# A nanobody against a Maribellus thioredoxin family protein

The surface this nanobody covers is a patchwork of strands, loops and short helical stretches, mixing charged, polar and hydrophobic side chains. It belongs to a thioredoxin family protein from Maribellus, of which the sequence here may be a single domain. All structures and outcomes below are computed, and none is measured.

Target: MIVAKNEIVSAKLENLQNKYLLEILDNSFQFNPEMRLSTVYEDTLSFIDILSKEPKLIFYFSGLTCESCVQSELLRLKGKSKDIDSDNIILLVAYENIRSLFLMCRSNEVNYPAYIILEDSFGLNADAQHLPYYFVADDYLWMKDFFAIDQNTPEITDKYLEIIFSKYFQ

Starting nanobody: EVQLVESGGGLVQAGGSLRLSCAASGSLSSIGALRWYRQAPGKQRELVASINSRGITAYVDSVKGRFTISRDNAENTLYLQMNSLKPEDTAVYYCWDPAQARPTGKYWGQGTQVTVSS

Modelled complex:
Amino acid sequence: MIVAKNEIVSAKLENLQNKYLLEILDNSFQFNPEMRLSTVYEDTLSFIDILSKEPKLIFYFSGLTCESCVQSELLRLKGKSKDIDSDNIILLVAYENIRSLFLMCRSNEVNYPAYIILEDSFGLNADAQHLPYYFVADDYLWMKDFFAIDQNTPEITDKYLEIIFSKYFQ
Amino acid sequence: EVQLVESGGGLVQAGGSLRLSCAASGSLSSIGALRWYRQAPGKQRELVASINSRGITAYVDSVKGRFTISRDNAENTLYLQMNSLKPEDTAVYYCWDPAQARPTGKYWGQGTQVTVSS
């Protein structure tokens, strides 16, 4: 029906407008180097400890992110990163406990370094909306190339990853 | 994936010195923090020292002032200079990168034995 198609297009436009605003608001962020993280092996470390002079692509999500959204994005990331050293990609997850991180990683066959954030979040505007996102970081601690993930436009996420891999990892 | 190989251990008298090395198979510039751990017979493995990509170090209290961790990104090598060694420092020493903690497995190398005789 024409009305149903117009509602779908309008919803996609609103999501893209929100994404555009988030990418303006959240892209100028300086990380706390001492943000506490934990591995699945219960080692505690600081955010600066997972960063290096060379950039890392970080995929962030939380326990409030829809599970199917996380699963779809992990599949996309695996498909797009086949030729990329997996040490360049980090999963950073705001889960309540280490066991939840371990189970998520096993069920999705995750083969990237993965950490739980021991604080609530980075405090970004995207965090208030419980959105998953990508960004690039190195030990200079400034956010680069922030990307709010919109599950309704996966082709844009594909292009983002292609650009990031070409820009930083080839 | 960067692999780490420990060396430089040996037998030394109390009060002596040793320098441990941890050679990386790739560039240290892509690695964040690096850590030295040790494990004495019948004991749990314990953190000894840590250095991050900015060169900031941390030590367990029992080795402060005696041990110095350093990294040489040009040589792709992590070092642990151990001075004023005590019999309590006797252990197998391991280097490890906790920032590459993959859910598929934790890999420890062979380590290097340090034995301090009285």

Residues are numbered sequentially along each chain, without an antibody numbering scheme. Each round alters the best design so far and is compared with it.

## Round 1

If Ser27Pro/Ile31Thr/Lys106His goes into the binder, is the predicted complex more or less stable?

Result: Much less stable, so the starting design stays. Originally, CDR1's Ser27 and Ile31 only graze the target's Glu54 and Ser52, while CDR3's Lys106 rests against target Tyr41 and forms a salt bridge with Asp43. The variant has no reliably modelled binding position, and no single substitution can be blamed.

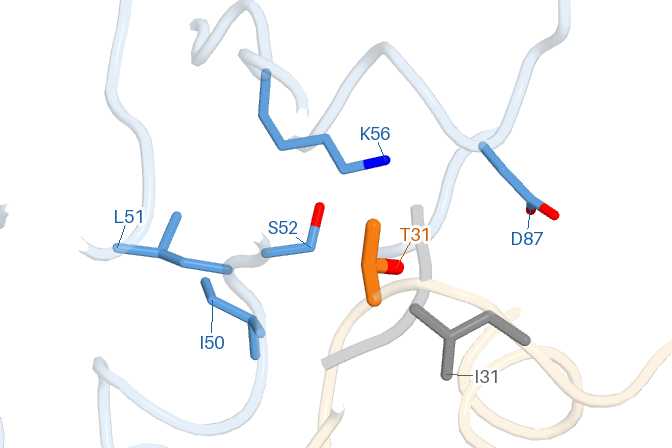
Ile31Thr near Ile50, Leu51 and Ser52, with the old side chain gray, the new one orange and target residues blue. Dashes in these pictures mark polar contacts in a single prediction; only those that persist from model to model count as bonds in the text.

## Round 2

How is Gln100Ser, in CDR3, expected to change the interaction with the target?

Result: It should strengthen it, and Ser100 is carried forward. Glutamine lies against the target's Asp87 and hydrogen-bonds to it, whereas serine only brushes Asp87, Pro113 and Tyr115. Binder Ser29 also loses a backbone hydrogen bond with target Glu54. These contacts do not explain the gain.

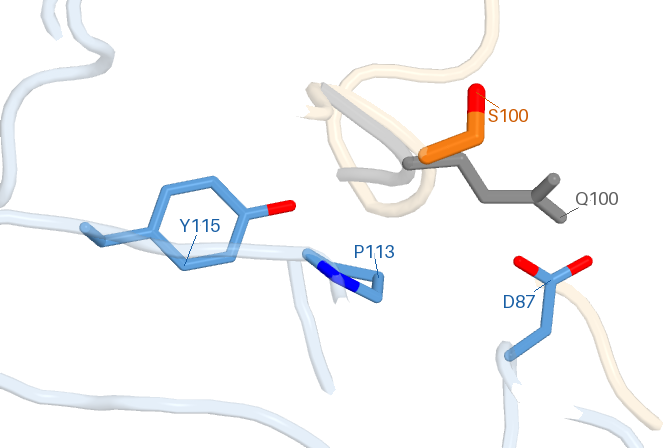
Gln100Ser beside the target's Asp87, Pro113 and Tyr115.

## Round 3

Which word fits the predicted binding with Ala101Trp, in CDR3: stronger or weaker?

Result: Weaker, so alanine stays. Its methyl group sits against the target's Thr39 and Tyr115; tryptophan instead reaches Val40, Tyr41, Cys105 and Val110. Meanwhile, binder Arg102 loses its hydrogen bond to the backbone of target Asn111, and binder Pro103 leaves Cys105. The bulky ring probably displaces its neighbours.

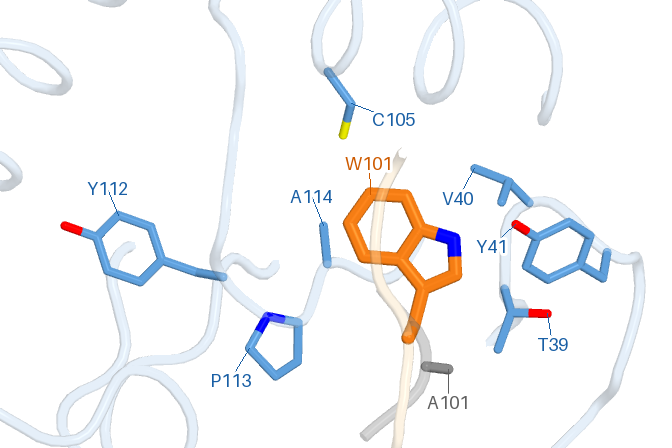
Ala101Trp among the target's Thr39, Val40, Tyr41 and Cys105.

## Round 4

Would Pro103Gln, in CDR3, strengthen the binder's modelled grip?

Result: No, it weakens the grip greatly and is dropped. Proline nestles against the target's Val40, Cys105 and Ala114. Glutamine keeps Cys105 but trades the others for target Phe102 and Arg106. A polar amide seems poorly suited to this largely hydrophobic patch.

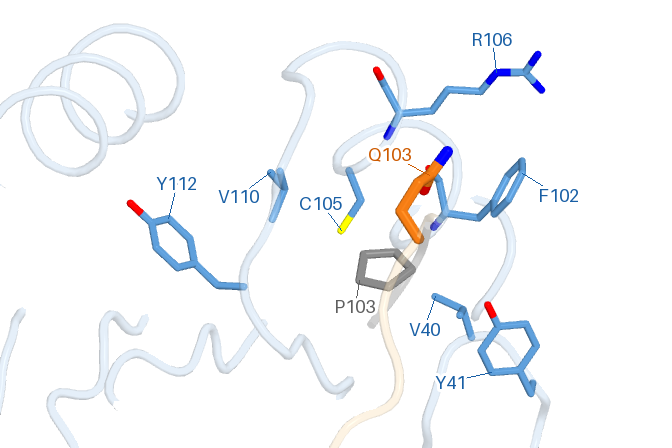
Pro103Gln near the target's Val40, Phe102, Cys105 and Arg106.

## Round 5

Does Lys106Asp, in CDR3, improve predicted complementarity at the interface?

Result: No, predicted binding worsens, and lysine stays. Both residues lean on the target's Tyr41 and hydrogen-bond to it through their backbone, but aspartate loses the salt bridge with target Asp43. Placing a negative charge near that carboxylate probably costs more than binder Tyr37 recovers through its new hydrogen bond to Asp43.

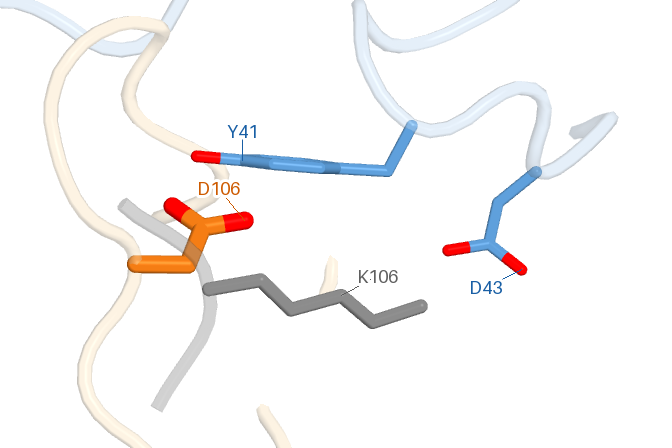
Lys106Asp beside the target's Tyr41 and Asp43.

## Round 6

With Arg102Thr in CDR3, is the computed complex more or less stable?

Result: Less stable, so arginine remains. It forms a salt bridge with the target's Asp87, hydrogen-bonds to Ser86 and the Asn111 backbone, and lies along Asn111 and Pro113. Threonine, short and uncharged, keeps only the Pro113 contact and a backbone hydrogen bond to target Tyr41. Binder Lys106 also lets go of Tyr41 and Asp43.

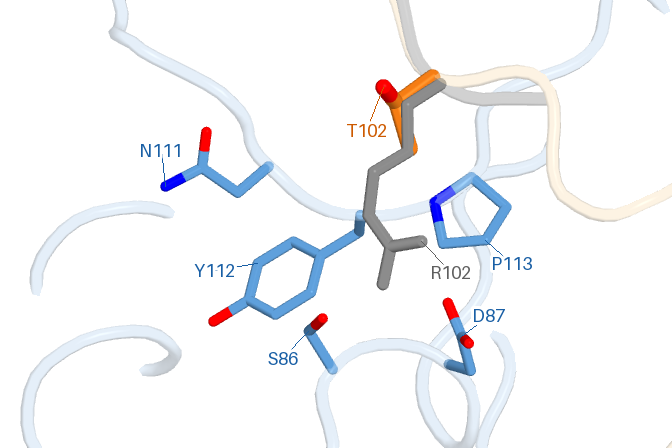
Arg102Thr facing the target's Ser86, Asp87, Asn111 and Pro113.

## Round 7

How is Arg102Ile predicted to change the interaction?

Result: It weakens it sharply and is discarded. Isoleucine preserves arginine's contact with the target's Asn111 and Pro113, but its hydrocarbon side chain offers nothing polar to Ser86 or Asp87. Binder Lys106 again loses Tyr41 and Asp43. Filling the space appears insufficient here.

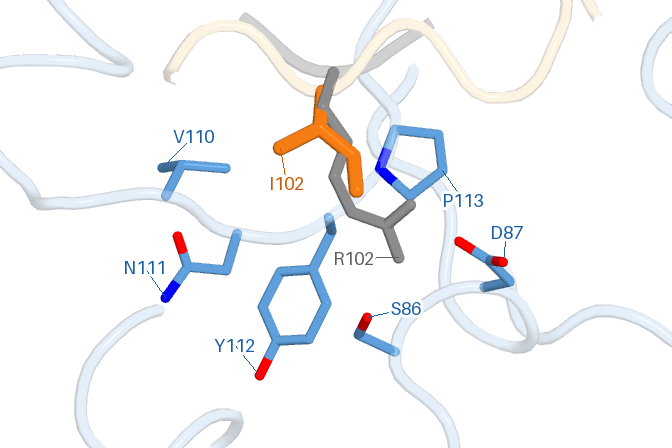
Arg102Ile near the target's Ser86, Asp87, Asn111 and Pro113.

## Round 8

Is the Arg102Ser variant's expected binding stronger or weaker?

Result: Weaker, and arginine stays. Of its contacts, serine retains only the backbone hydrogen bond to target Tyr41, and binder Lys106 loses its own bond to that residue. Together, the substitutions at this position suggest that arginine's reach and charge matter, though the contacts do not show why isoleucine fares worst.

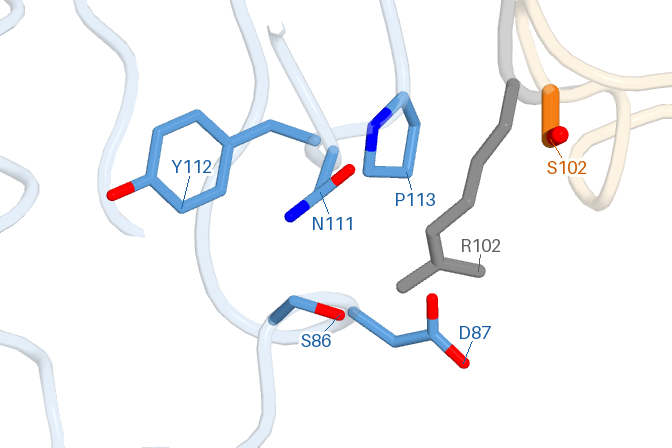
Arg102Ser with the target's Ser86, Asp87, Asn111 and Pro113.

## Round 9

Would Ala99Ser, in CDR3, be expected to tighten the binder's grip?

Result: Yes, predicted binding strengthens, and Ser99 joins Ser100 in the best design so far. Like alanine, serine touches the target's Ile50 and makes a backbone hydrogen bond to Tyr115. The difference lies next door, where binder Ser100 gains a hydrogen bond to target Asp87. The benefit may come from a subtle repositioning of the loop.

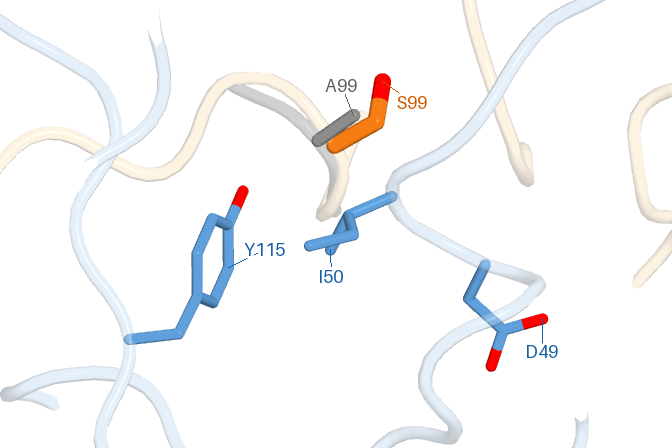
Ala99Ser beside the target's Asp49, Ile50 and Tyr115.

## Round 10

Does Pro103Phe improve the modelled fit to the target?

Result: No, predicted binding is about unchanged, so proline is kept. Phenylalanine holds on to the target's Val40 and Cys105, leaves Val110, and reaches Phe102 and Arg106. Glutamine also reaches that pair but loses Val40, suggesting that hydrophobic contact matters more here than proline's rigidity.

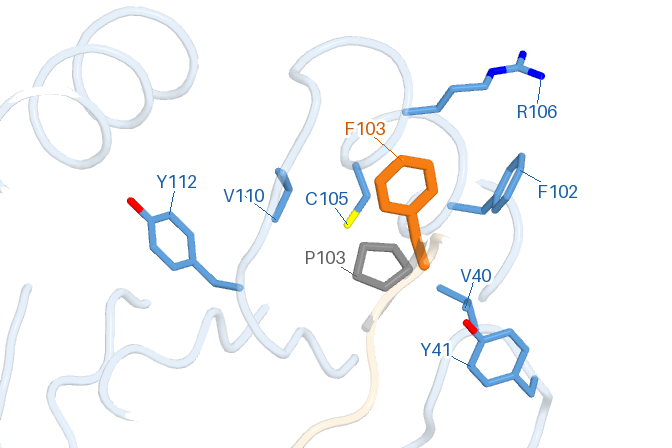
Pro103Phe among the target's Val40, Phe102, Cys105 and Arg106.

## Round 11

If the binder takes Gly32Tyr/Ser100Asn/Pro103Lys, is the predicted complex more or less stable?

Result: Far less stable, and none is kept. Beforehand, CDR1's Gly32 skims the target's Asp49, Leu51 and Ser52, while in CDR3 Ser100 hydrogen-bonds to Asp87 and Pro103 occupies the hydrophobic patch. Afterwards, the binder cannot be placed with confidence. Crowding at position 32 or charge at 103 could contribute, but the effects cannot be separated.

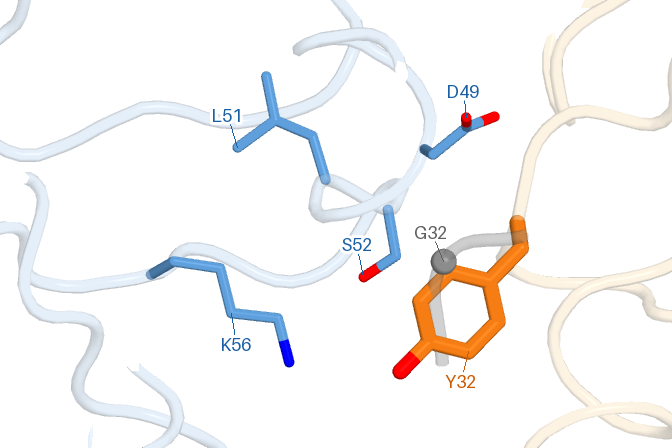
Gly32Tyr near the target's Asp49, Leu51 and Ser52.

## Round 12

How would Ser100Phe change the computed interaction?

Result: It would weaken it greatly, so serine stays. Phenylalanine presses against the target's Asp87, losing both serine's hydrogen bond to it and the backbone bond to target Tyr115. A large nonpolar ring is probably a poor neighbour for that carboxylate.

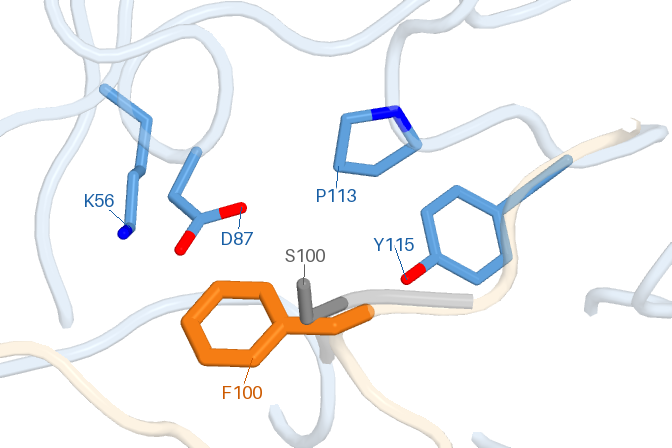
Ser100Phe near the target's Lys56, Asp87, Pro113 and Tyr115.

## Round 13

With Ser53Gly, in CDR2, is predicted binding stronger or weaker?

Result: Weaker, and serine is retained. It hydrogen-bonds to the target's Asp139 and the Leu51 backbone while touching Ser52. Glycine makes only glancing contact with Asp139, so the missing hydroxyl likely accounts for the loss.

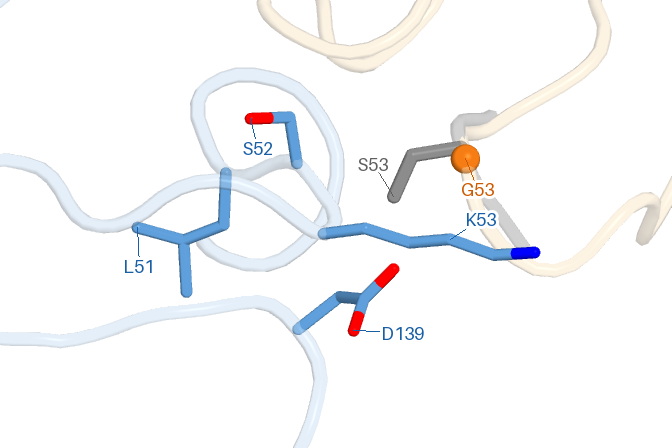
Ser53Gly beside the target's Leu51, Ser52 and Asp139.

## Round 14

Would Ala101Pro strengthen the binder's predicted hold?

Result: No, it loosens it severely, and alanine stays. Proline still touches the target's Thr39 and Tyr115, but alanine's backbone hydrogen bonds with Ala114 and Tyr115 vanish, as does binder Pro98's bond to Tyr115. Proline lacks an amide hydrogen and restricts the backbone, which probably disrupts pairing with this target strand.

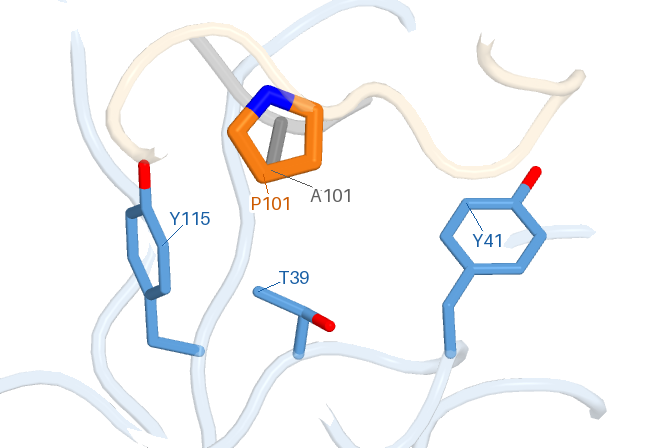
Ala101Pro against the target's Thr39, Tyr41 and Tyr115.

## Round 15

Does Ser29Asp/Ser30Ala/Ser100His improve predicted complementarity?

Result: Yes, predicted binding improves, and all are carried forward. In CDR1, Asp29 turns serine's faint contacts into close contact and backbone hydrogen bonds with the target's Lys53 and Glu54, despite sharing Glu54's charge. Ala30 gives up touching Glu54 but keeps its backbone bond to target Lys56.

In CDR3, His100 replaces serine's hydrogen bond to the target's Asp87 side chain with bonds to the Asp87 backbone and Lys56. It also lies against Pro113 and preserves the backbone bond to Tyr115. Unlike phenylalanine, its ring can hydrogen-bond, which may suit this polar site, but no substitution can be credited alone.

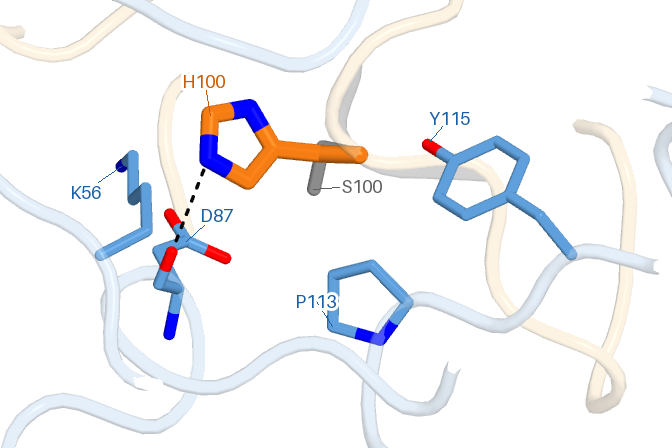
Ser100His among the target's Lys56, Asp87, Pro113 and Tyr115.

## The resulting design

The best design overall carries Ser29Asp/Ser30Ala/Ala99Ser/Gln100His. It is predicted to bind far better than the start, with a confidently modelled interface.

Final nanobody: EVQLVESGGGLVQAGGSLRLSCAASGSLDAIGALRWYRQAPGKQRELVASINSRGITAYVDSVKGRFTISRDNAENTLYLQMNSLKPEDTAVYYCWDPSHARPTGKYWGQGTQVTVSS

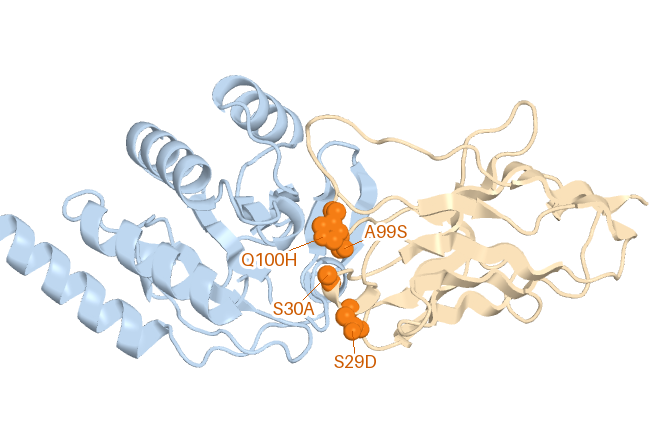
The whole final complex, with the target pale blue, the binder pale orange and side chains that differ from the start as orange spheres.

## What this target wants

The predictions favor an interface carried largely by CDR3. Binder position 101 does best with alanine, small and free to pair with the target's Ala114 and Tyr115. Arginine at 102 reaches target Ser86 and Asp87, and lysine at 106 complements Asp43. Position 103 suits proline or phenylalanine against target Val40 and Cys105. Serine is favored at 99, and position 100 accommodates serine or, alongside the CDR1 substitutions, histidine. Beyond CDR3, the binder's Ser53 supplies a hydroxyl for target Asp139, while positions 29 and 30 make backbone bonds to Lys53, Glu54 and Lys56.

The same predictions discourage phenylalanine at 100, tryptophan or proline at 101, shorter uncharged residues at 102, glutamine at 103, aspartate at 106 and glycine at 53.